# Mutating a nanobody against an aspartate aminotransferase family protein

The target, an aspartate aminotransferase family protein from Actinomycetota, or possibly one domain of it: MEQTLAVAAGAEEAIGRLDYVEMVRPRQLSVVTFRRIGWTPQEYQEWSESLLRAHFAFVTPTRHGEETVARFAIVNPRTTREDIVAILETMA

The starting nanobody: QVQLVESGGGLVQAGGSLRLSCAASGSSLSRYIMGWYRQAPGKQRELVAAINIHGSTNYADSVKGRFTLSRDNAKNTVYLQMNSLKPEDTAVYYCNVFRRREYWGQGTQVTVSS

Predicted complex (target, then binder):
Amino acid sequence: MEQTLAVAAGAEEAIGRLDYVEMVRPRQLSVVTFRRIGWTPQEYQEWSESLLRAHFAFVTPTRHGEETVARFAIVNPRTTREDIVAILETMA
Amino acid sequence: QVQLVESGGGLVQAGGSLRLSCAASGSSLSRYIMGWYRQAPGKQRELVAAINIHGSTNYADSVKGRFTLSRDNAKNTVYLQMNSLKPEDTAVYYCNVFRRREYWGQGTQVTVSS
């Protein structure tokens, strides 16, 4: 709810501080769409599967036009900013 | 880039303990998601325990309370302390690390006799 929007705003801020990721478009409520600079669709897929296998996150790559990009949809009120930062660090 | 060496496996009687080690070279593990997986004959590889860079851990329900995952960043090593071992814990145990891509160890056999 408001906490999920605050976490999403924090995710947008964290992405802005990192040099290997960037926002694809401005945040839309709790949905954060961003890219890992230079990744192929296969790299997104391997990343997504590794997080799922370790039970750390369920993050599914999505399409933005013809590009594969990453998306956080922060709807679980238990998701923390630390969870988001940890996920972003796996992409470095 | 990253090479992983597992050790500590072996034969142990039920109720016993083993400590598995996974030492890394080529990169510091402090920025990796790390874990142990196991595969028994005829079964799919399954998560045993994983730890993220902030120390949050996940354990399979079947090992909770018996196994403890820890990390020693100074030695670039992750450990799996396995207590109260059961015959159903018999498997090849694999170390896995992930940052951007996965790296797997060669596996170490753990055999628990009844």
């Amino acid at each position: 709810m408001e906490q999920t929007l605050a976490v999403a705003a924090g995710a947008e801020e964290a992405i802005g501080r990192l040099d290997y990721v960037e926002m694809v478009r401005p945040r839309q409520l709790s949905v954060v769409t961003f890219r890992r600079i230079g990744w192929t669709p296969q790299e997104y897929q391997e990343w997504s599967e590794s997080l799922l296998r370790a039970h750390f996150a369920f993050v599914t790559p999505t399409r933005h036009g013809e590009e594969t990009v990453a998306r956080f949809a922060i709807v679980n009120p238990r998701t923390t900013r630390e969870d988001i930062v940890a996920i972003l660090e796996t992409m470095a | 880039q990253v090479q992983l060496v597992e050790s500590g496996g072996g034969l142990v009687q039920a109720g016993g303990s083993l400590r598995l080690s996974c030492a890394a070279s080529g990169s510091s593990l402090s920025r990796y998601i790390m874990g142990w997986y196991r595969q028994a004959p005829g079964k799919q590889r399954e998560l045993v325990a994983a730890i993220n860079i902030h120390g949050s851990t996940n354990y399979a329900d079947s090992v909770k309370g018996r196994f403890t995952l820890s990390r020693d960043n100074a030695k670039n090593t992750v450990y799996l302390q396995m207590n109260s071992l059961k015959p159903e814990d018999t498997a090849v145990y694999y170390c896995n690390v992930f940052r951007r891509r996965e790296y797997w160890g060669q596996g170490t056999q753990v055999t628990v006799s009844s």

The site is mostly helical and draws on two stretches of the target, Glu46 to Phe56 and Glu82 to Ala92, along with Arg36 and Trp39. Numbering is sequential along each chain and follows no antibody scheme.

Every structure and binding outcome here is computed, not measured. The starting nanobody, our initial running best, has no reliably predicted position on the target.

## Round 1: I33Y/E102Y

What do tyrosines at position 33 in CDR1 and position 102 in CDR3 do?

I33Y/E102Y is disfavored by the calculation. Aromatic rings replace a branched side chain and an acid, but neither design settles into a dependable pose, so contacts offer no explanation.

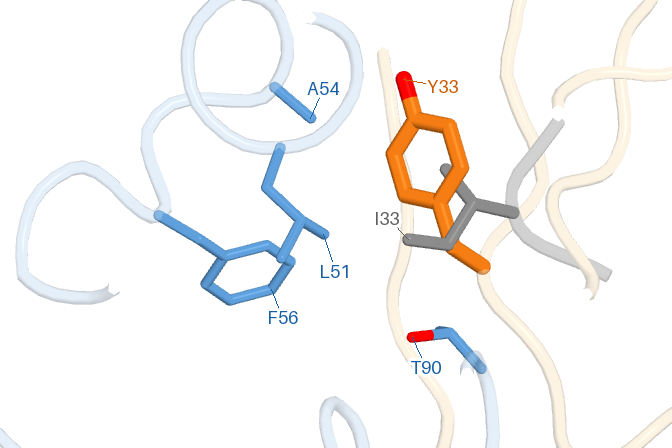
I33Y with target Leu51, Ala54, Phe56 and Thr90; close-ups show the old side chain gray, the new one orange and target residues blue. Throughout, dashed lines are the polar contacts of just the one model drawn; a bond that most other predictions lack is treated as absent in the text.

## Round 2: F98M

How does methionine compare with phenylalanine at position 98 in CDR3?

F98M is inferior by the score. A flexible chain replaces a rigid ring, and the nanobody's placement stays uncertain.

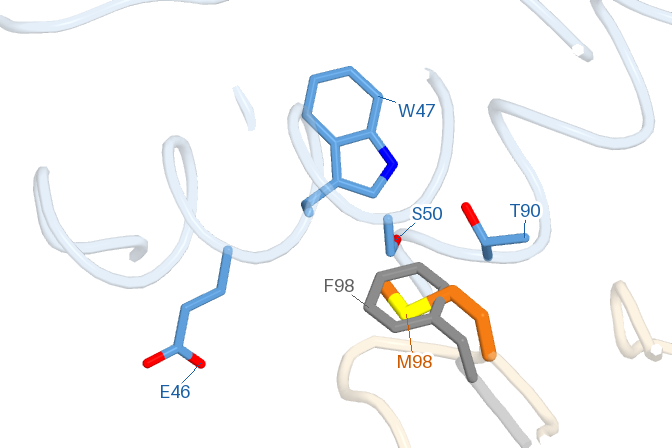
F98M with target Glu46, Trp47, Ser50 and Thr90.

## Round 3: N52W

What happens when Asn52 in CDR2 becomes tryptophan?

N52W is predicted to be damaging. Exchanging a small amide for the largest aromatic side chain yields no trustworthy interface to interpret.

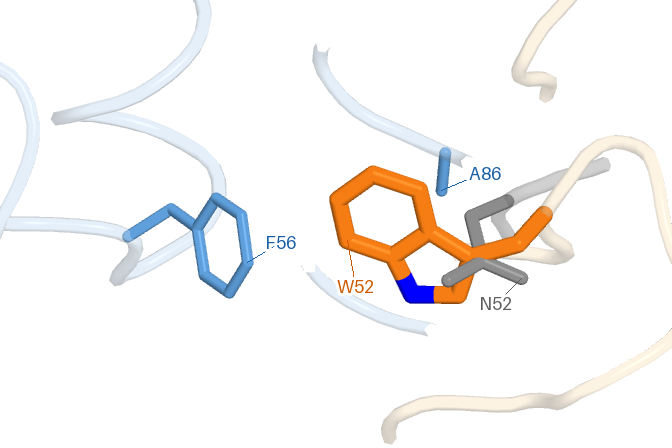
N52W beside target Phe56 and Ala86.

## Round 4: I33T/A50S

What comes of adding hydroxyl groups in CDR1 and CDR2?

The calculation disfavors I33T/A50S. Both positions become more polar, and the pose remains unresolved.

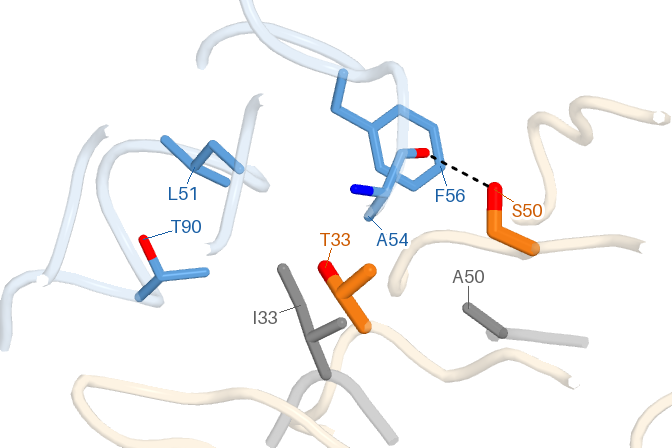
I33T/A50S with target Leu51, Ala54, Phe56 and Thr90.

## Round 5: A50G/I53L

How does CDR2 respond to glycine at 50 and leucine at 53?

A50G/I53L is inferior to the running best by the score. One mutation removes a methyl group and the other moves a branch point, with no credible pose to show which matters.

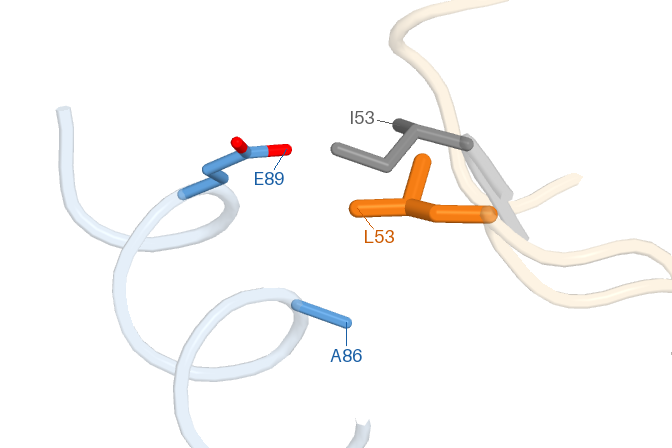
I53L beside target Ala86 and Glu89.

## Round 6: R100L

What if leucine replaces Arg100 in CDR3?

R100L is predicted to be damaging in this design. The loop gives up a positive charge, but the nanobody still cannot be placed with confidence.

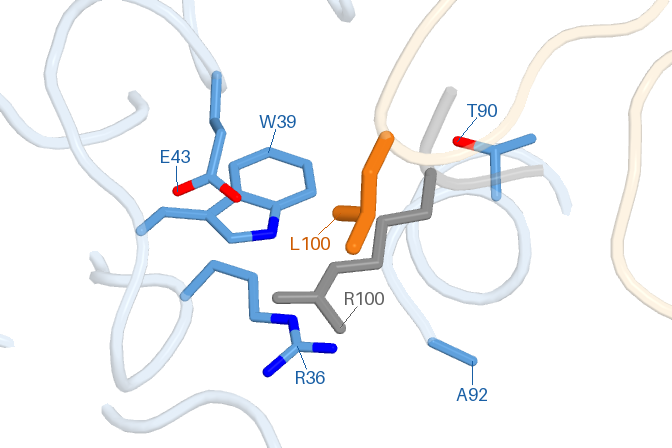
R100L with target Arg36, Trp39, Glu43, Thr90 and Ala92.

## Round 7: A50W

How does tryptophan fare in place of Ala50 in CDR2?

A50W is disfavored by the calculation. The side chain is far bulkier, though the geometry is too uncertain to establish crowding as the cause.

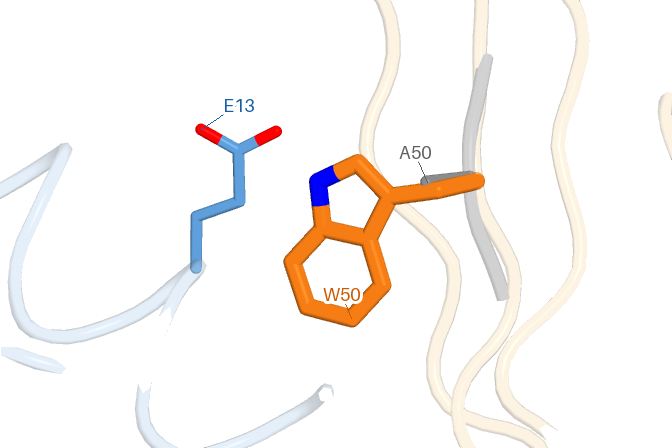
A50W with target Glu13, the old binder laid onto the new pose.

## Round 8: S56T/F98A

What follows from threonine at 56 in CDR2 and alanine at 98 in CDR3?

By the score, S56T/F98A is inferior, so the starting sequence remains the running best. Adding a methyl group and removing a ring leave the pose undetermined.

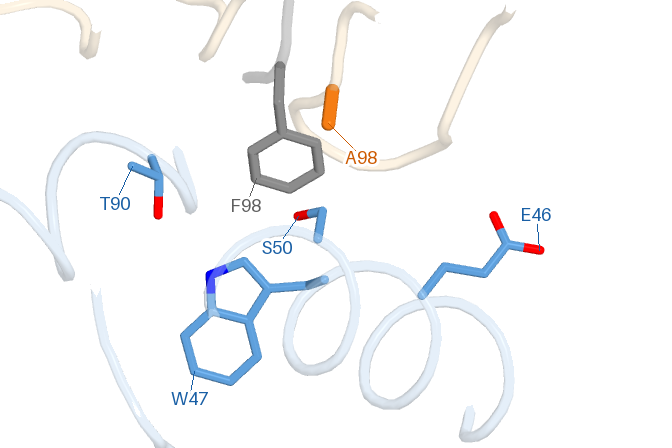
F98A with target Glu46, Trp47, Ser50 and Thr90.

## Round 9: R31L/I33L/H54S

What do two leucines in CDR1 and a serine in CDR2 do together?

R31L/I33L/H54S is favored by the calculation and becomes the running best. A credible pose emerges, with binder Leu33 resting against target Leu51 and Ala54. Binder Leu31 and Ser54 make no consistent contact. Leucine may fit this nonpolar patch better than isoleucine, which branches nearer the backbone, but no single mutation can be credited.

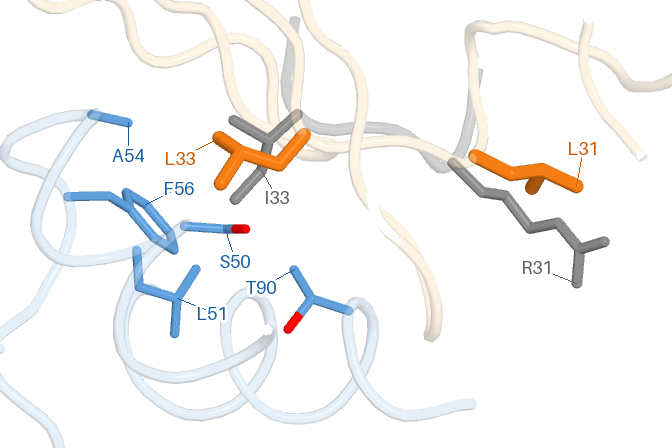
I33L and R31L with target Ser50, Leu51, Ala54, Phe56 and Thr90.

## Round 10: L33A/F98M/R101Y

How does alanine at 33 in CDR1 combine with methionine at 98 and tyrosine at 101 in CDR3?

With L33A/F98M/R101Y the modelled interface deteriorates, and the pose becomes unreliable again. In the running best, binder Leu33 covers target Leu51 and Ala54, binder Phe98 lies against target Glu46, Trp47, Ser50 and Thr90, and binder Arg101 only grazes target Glu43 and Glu46. Altering two packing residues at once plausibly removes too much support.

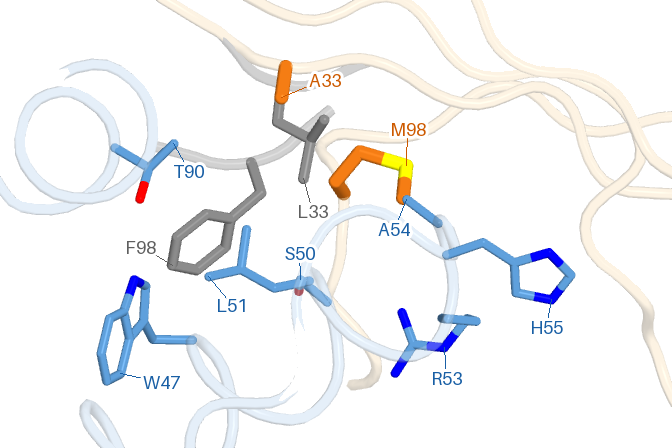
F98M and L33A laid onto the earlier design's pose, with target residues including Trp47, Leu51, Ala54 and Thr90.

## Round 11: N52L

What happens when Asn52 in CDR2 becomes leucine?

The N52L design is predicted to bind more tightly and is carried forward. Asparagine touches only target Phe56, whereas leucine also reaches target Asp83, Ala86 and Ile87. A nonpolar side chain seems to suit this largely hydrophobic spot, where it bridges the site's two stretches. Elsewhere, binder Arg100 gains a hydrogen bond to the backbone of target Ala92.

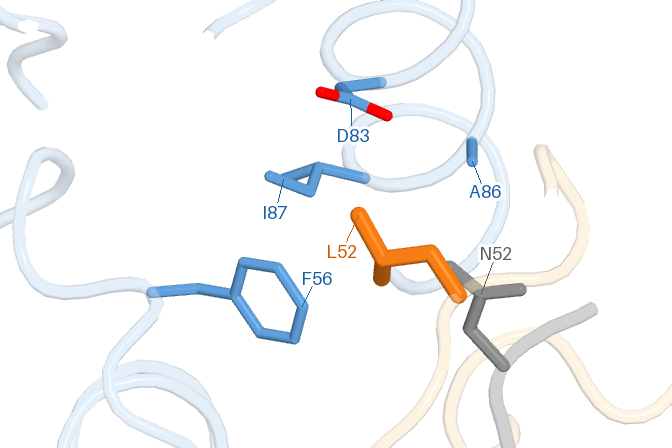
N52L with target Phe56, Asp83, Ala86 and Ile87.

## Round 12: L33G

What is the effect of glycine at position 33 in CDR1?

L33G is predicted to be severely damaging. Leucine contacts target Ser50, Leu51, Ala54 and Phe56, while glycine holds no steady contact. Binder Phe98 picks up target Leu51 and Ala54 but leaves Trp47, and binder Tyr32 loses target Glu89 and Thr90. This lone mutation suggests that Leu33 both fills the hydrophobic patch and keeps neighboring side chains in place.

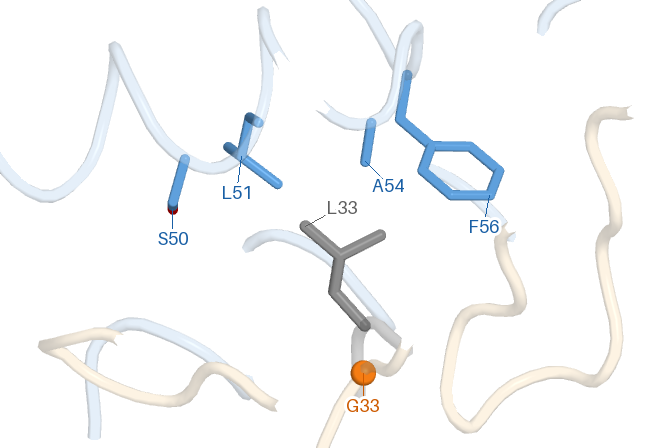
L33G with target Ser50, Leu51, Ala54 and Phe56.

## Round 13: E102F

How does phenylalanine compare with glutamate at position 102 in CDR3?

The E102F design is predicted to bind more weakly. Glutamate forms a salt bridge with target Arg53, although it sits near the like charge of target Glu46. The ring instead lies along target Glu46, Glu49 and Ser50. Binder Leu52 also loses target Ile87, and binder Phe98 loses target Thr90. The new packing on a polar surface apparently does not repay these losses.

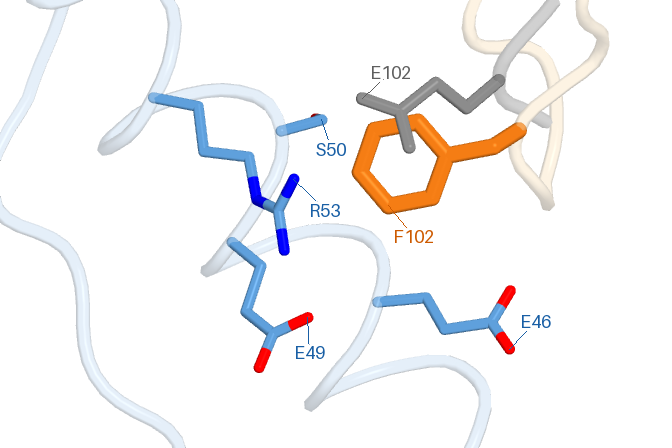
E102F with target Glu46, Glu49, Ser50 and Arg53.

## Round 14: I53S

What if serine replaces Ile53 in CDR2?

I53S is predicted to be advantageous and joins the running best. Isoleucine's contact with target Ala86 gives way to a hydrogen bond with target Glu89, whose carboxylate is a natural partner for a hydroxyl. That pairing may outweigh two losses: binder Tyr32 leaves target Glu89 and Thr90, and binder Arg100 drops its bond to target Ala92.

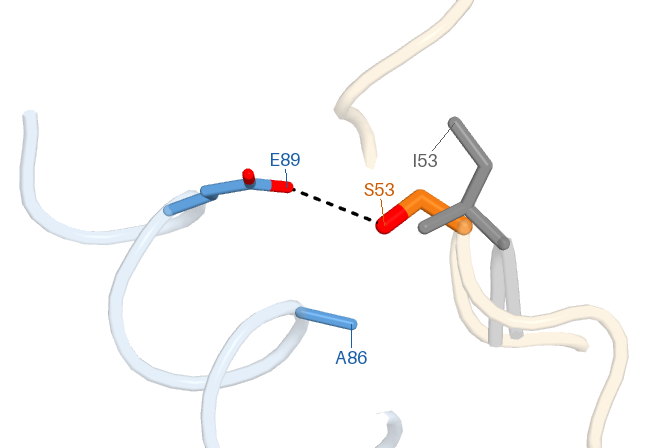
I53S beside target Ala86 and Glu89.

## Round 15: S56T/F98L/E102M

What comes of threonine at 56 in CDR2, with leucine at 98 and methionine at 102 in CDR3?

S56T/F98L/E102M is predicted to be tolerated, about level with the running best, and is not adopted. Threonine keeps serine's hydrogen bond to target Asp83. Leucine retains target Ser50 and Thr90 but trades Glu46 and Trp47 for Leu51. Methionine rests on target Ser50, giving up glutamate's hydrogen bond there and its salt bridge to target Arg53.

Binder Leu33 loses much of its packing, while binder Leu31 gains target Glu89 and binder Arg100 gains target Trp39 and Ala92. Gains and losses seem to cancel.

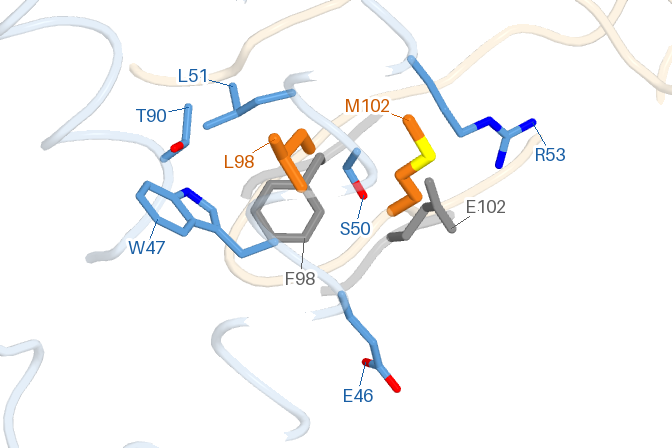
F98L and E102M with target Glu46, Trp47, Ser50, Leu51, Arg53 and Thr90.

## Round 16: L31N/A50E/E102L

How does the design respond to asparagine at 31, glutamate at 50 and leucine at 102, one in each CDR?

L31N/A50E/E102L is strongly disfavored by the calculation, and no dependable pose survives. Beforehand, binder Leu31 brushes target Glu89 and Thr90, binder Ala50 sits against target Ala54 and Phe56, and binder Glu102 bonds with target Ser50 and Arg53. Putting a charge against the nonpolar patch while removing a salt bridge could be costly, though the effects cannot be separated.

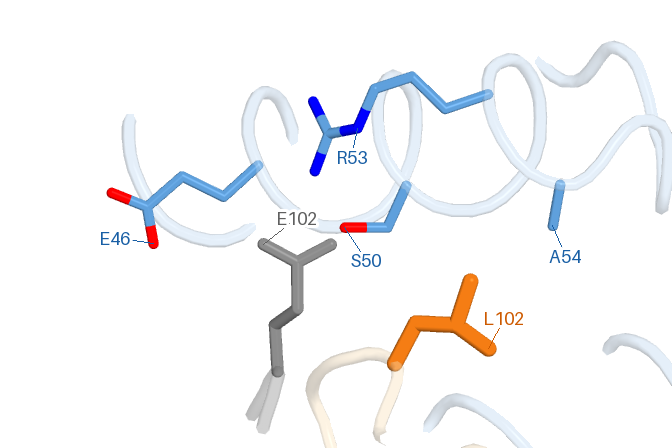
E102L with target Glu46, Ser50, Arg53 and Ala54.

## Round 17: L33A/A50K/N58M

What happens with alanine at 33 in CDR1, plus lysine at 50 and methionine at 58 in CDR2?

The modelled interface deteriorates sharply with L33A/A50K/N58M, and the nanobody adopts a different pose. Binder position 33 leaves the patch around target Leu51 for target Ala86 and Glu89. Lysine keeps target Phe56 but loses Ala54. Binder Asn58's hydrogen bonds to the backbone of target Ala54 and His55 vanish, and methionine touches target Glu82 instead. Together, the mutations probably remove contacts that fix the original orientation.

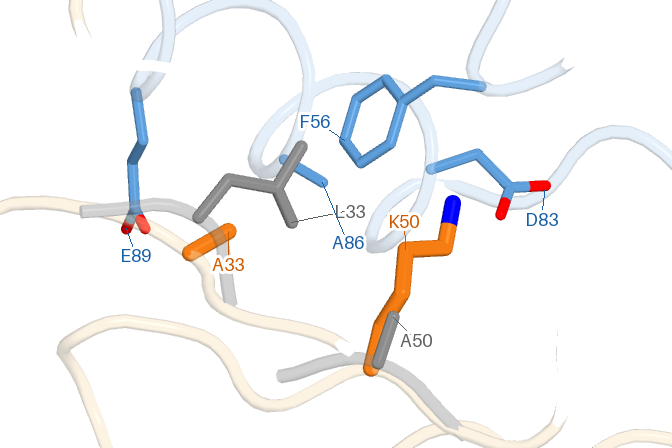
L33A and A50K with target Phe56, Asp83, Ala86 and Glu89, the old binder laid onto the new pose.

## Round 18: L31M/R100L

What do methionine at 31 in CDR1 and leucine at 100 in CDR3 do?

With L31M/R100L the modelled interface improves, and both mutations are kept. Methionine settles against target Glu89, which leucine only skims. Binder Leu100 preserves the backbone-to-backbone hydrogen bond with target Thr90, adds packing against target Met91 and Ala92, and removes a positive charge near target Arg36. Binder Arg99 gains a hydrogen bond to the backbone of target Ala92.

Less repulsion and more nonpolar contact are plausible reasons. Since R100L alone is disfavored in round 6, any benefit seems to depend on the established pose or the accompanying mutations.

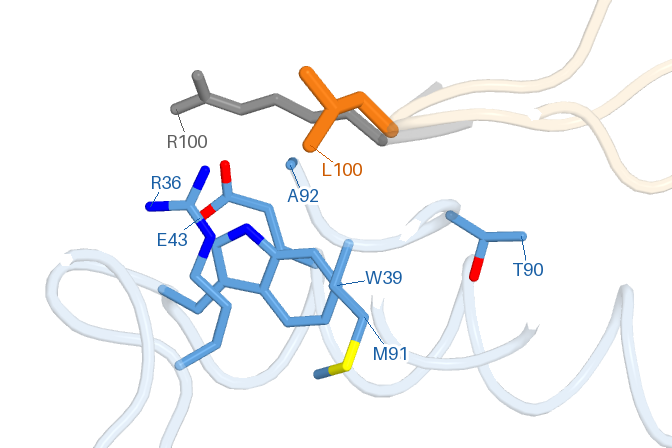
R100L with target Arg36, Trp39, Glu43, Thr90, Met91 and Ala92.

## What does this target want from a binder?

The overall best design carries R31M/I33L/N52L/I53S/H54S/R100L: QVQLVESGGGLVQAGGSLRLSCAASGSSLSMYLMGWYRQAPGKQRELVAAILSSGSTNYADSVKGRFTLSRDNAKNTVYLQMNSLKPEDTAVYYCNVFRLREYWGQGTQVTVSS

It is far superior to the start by the score, and its interface is predicted with confidence.

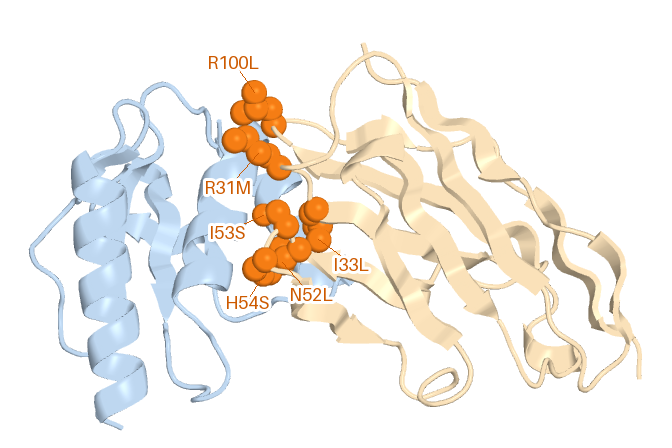
The whole final complex, with the target pale blue, the binder pale orange and side chains that differ from the start as orange spheres.

The predictions favor a hydrophobic center: binder Leu33 against target Leu51, Ala54 and Phe56, and binder Leu52 between target Phe56 and Ile87. Binder Ala50 sits beside target Ala54, Phe98 meets target Trp47 and Thr90, and Leu100 covers the end of the target chain.

Around that center they favor matched polar partners. Binder Ser53 bonds to target Glu89, binder Ser54 and Ser56 to target Asp83, and binder Glu102 to target Ser50 and Arg53. Binder Asn58 and Arg99 hold the target's backbone.

The clearest thing to avoid is removing the side chain at binder position 33, and phenylalanine at 102 is also disfavored. Charged residues at binder position 50 look risky, though they appear only in combinations. The predicted needs at binder positions 98 and 102 are not absolute, since leucine and methionine there are tolerated together with Thr56.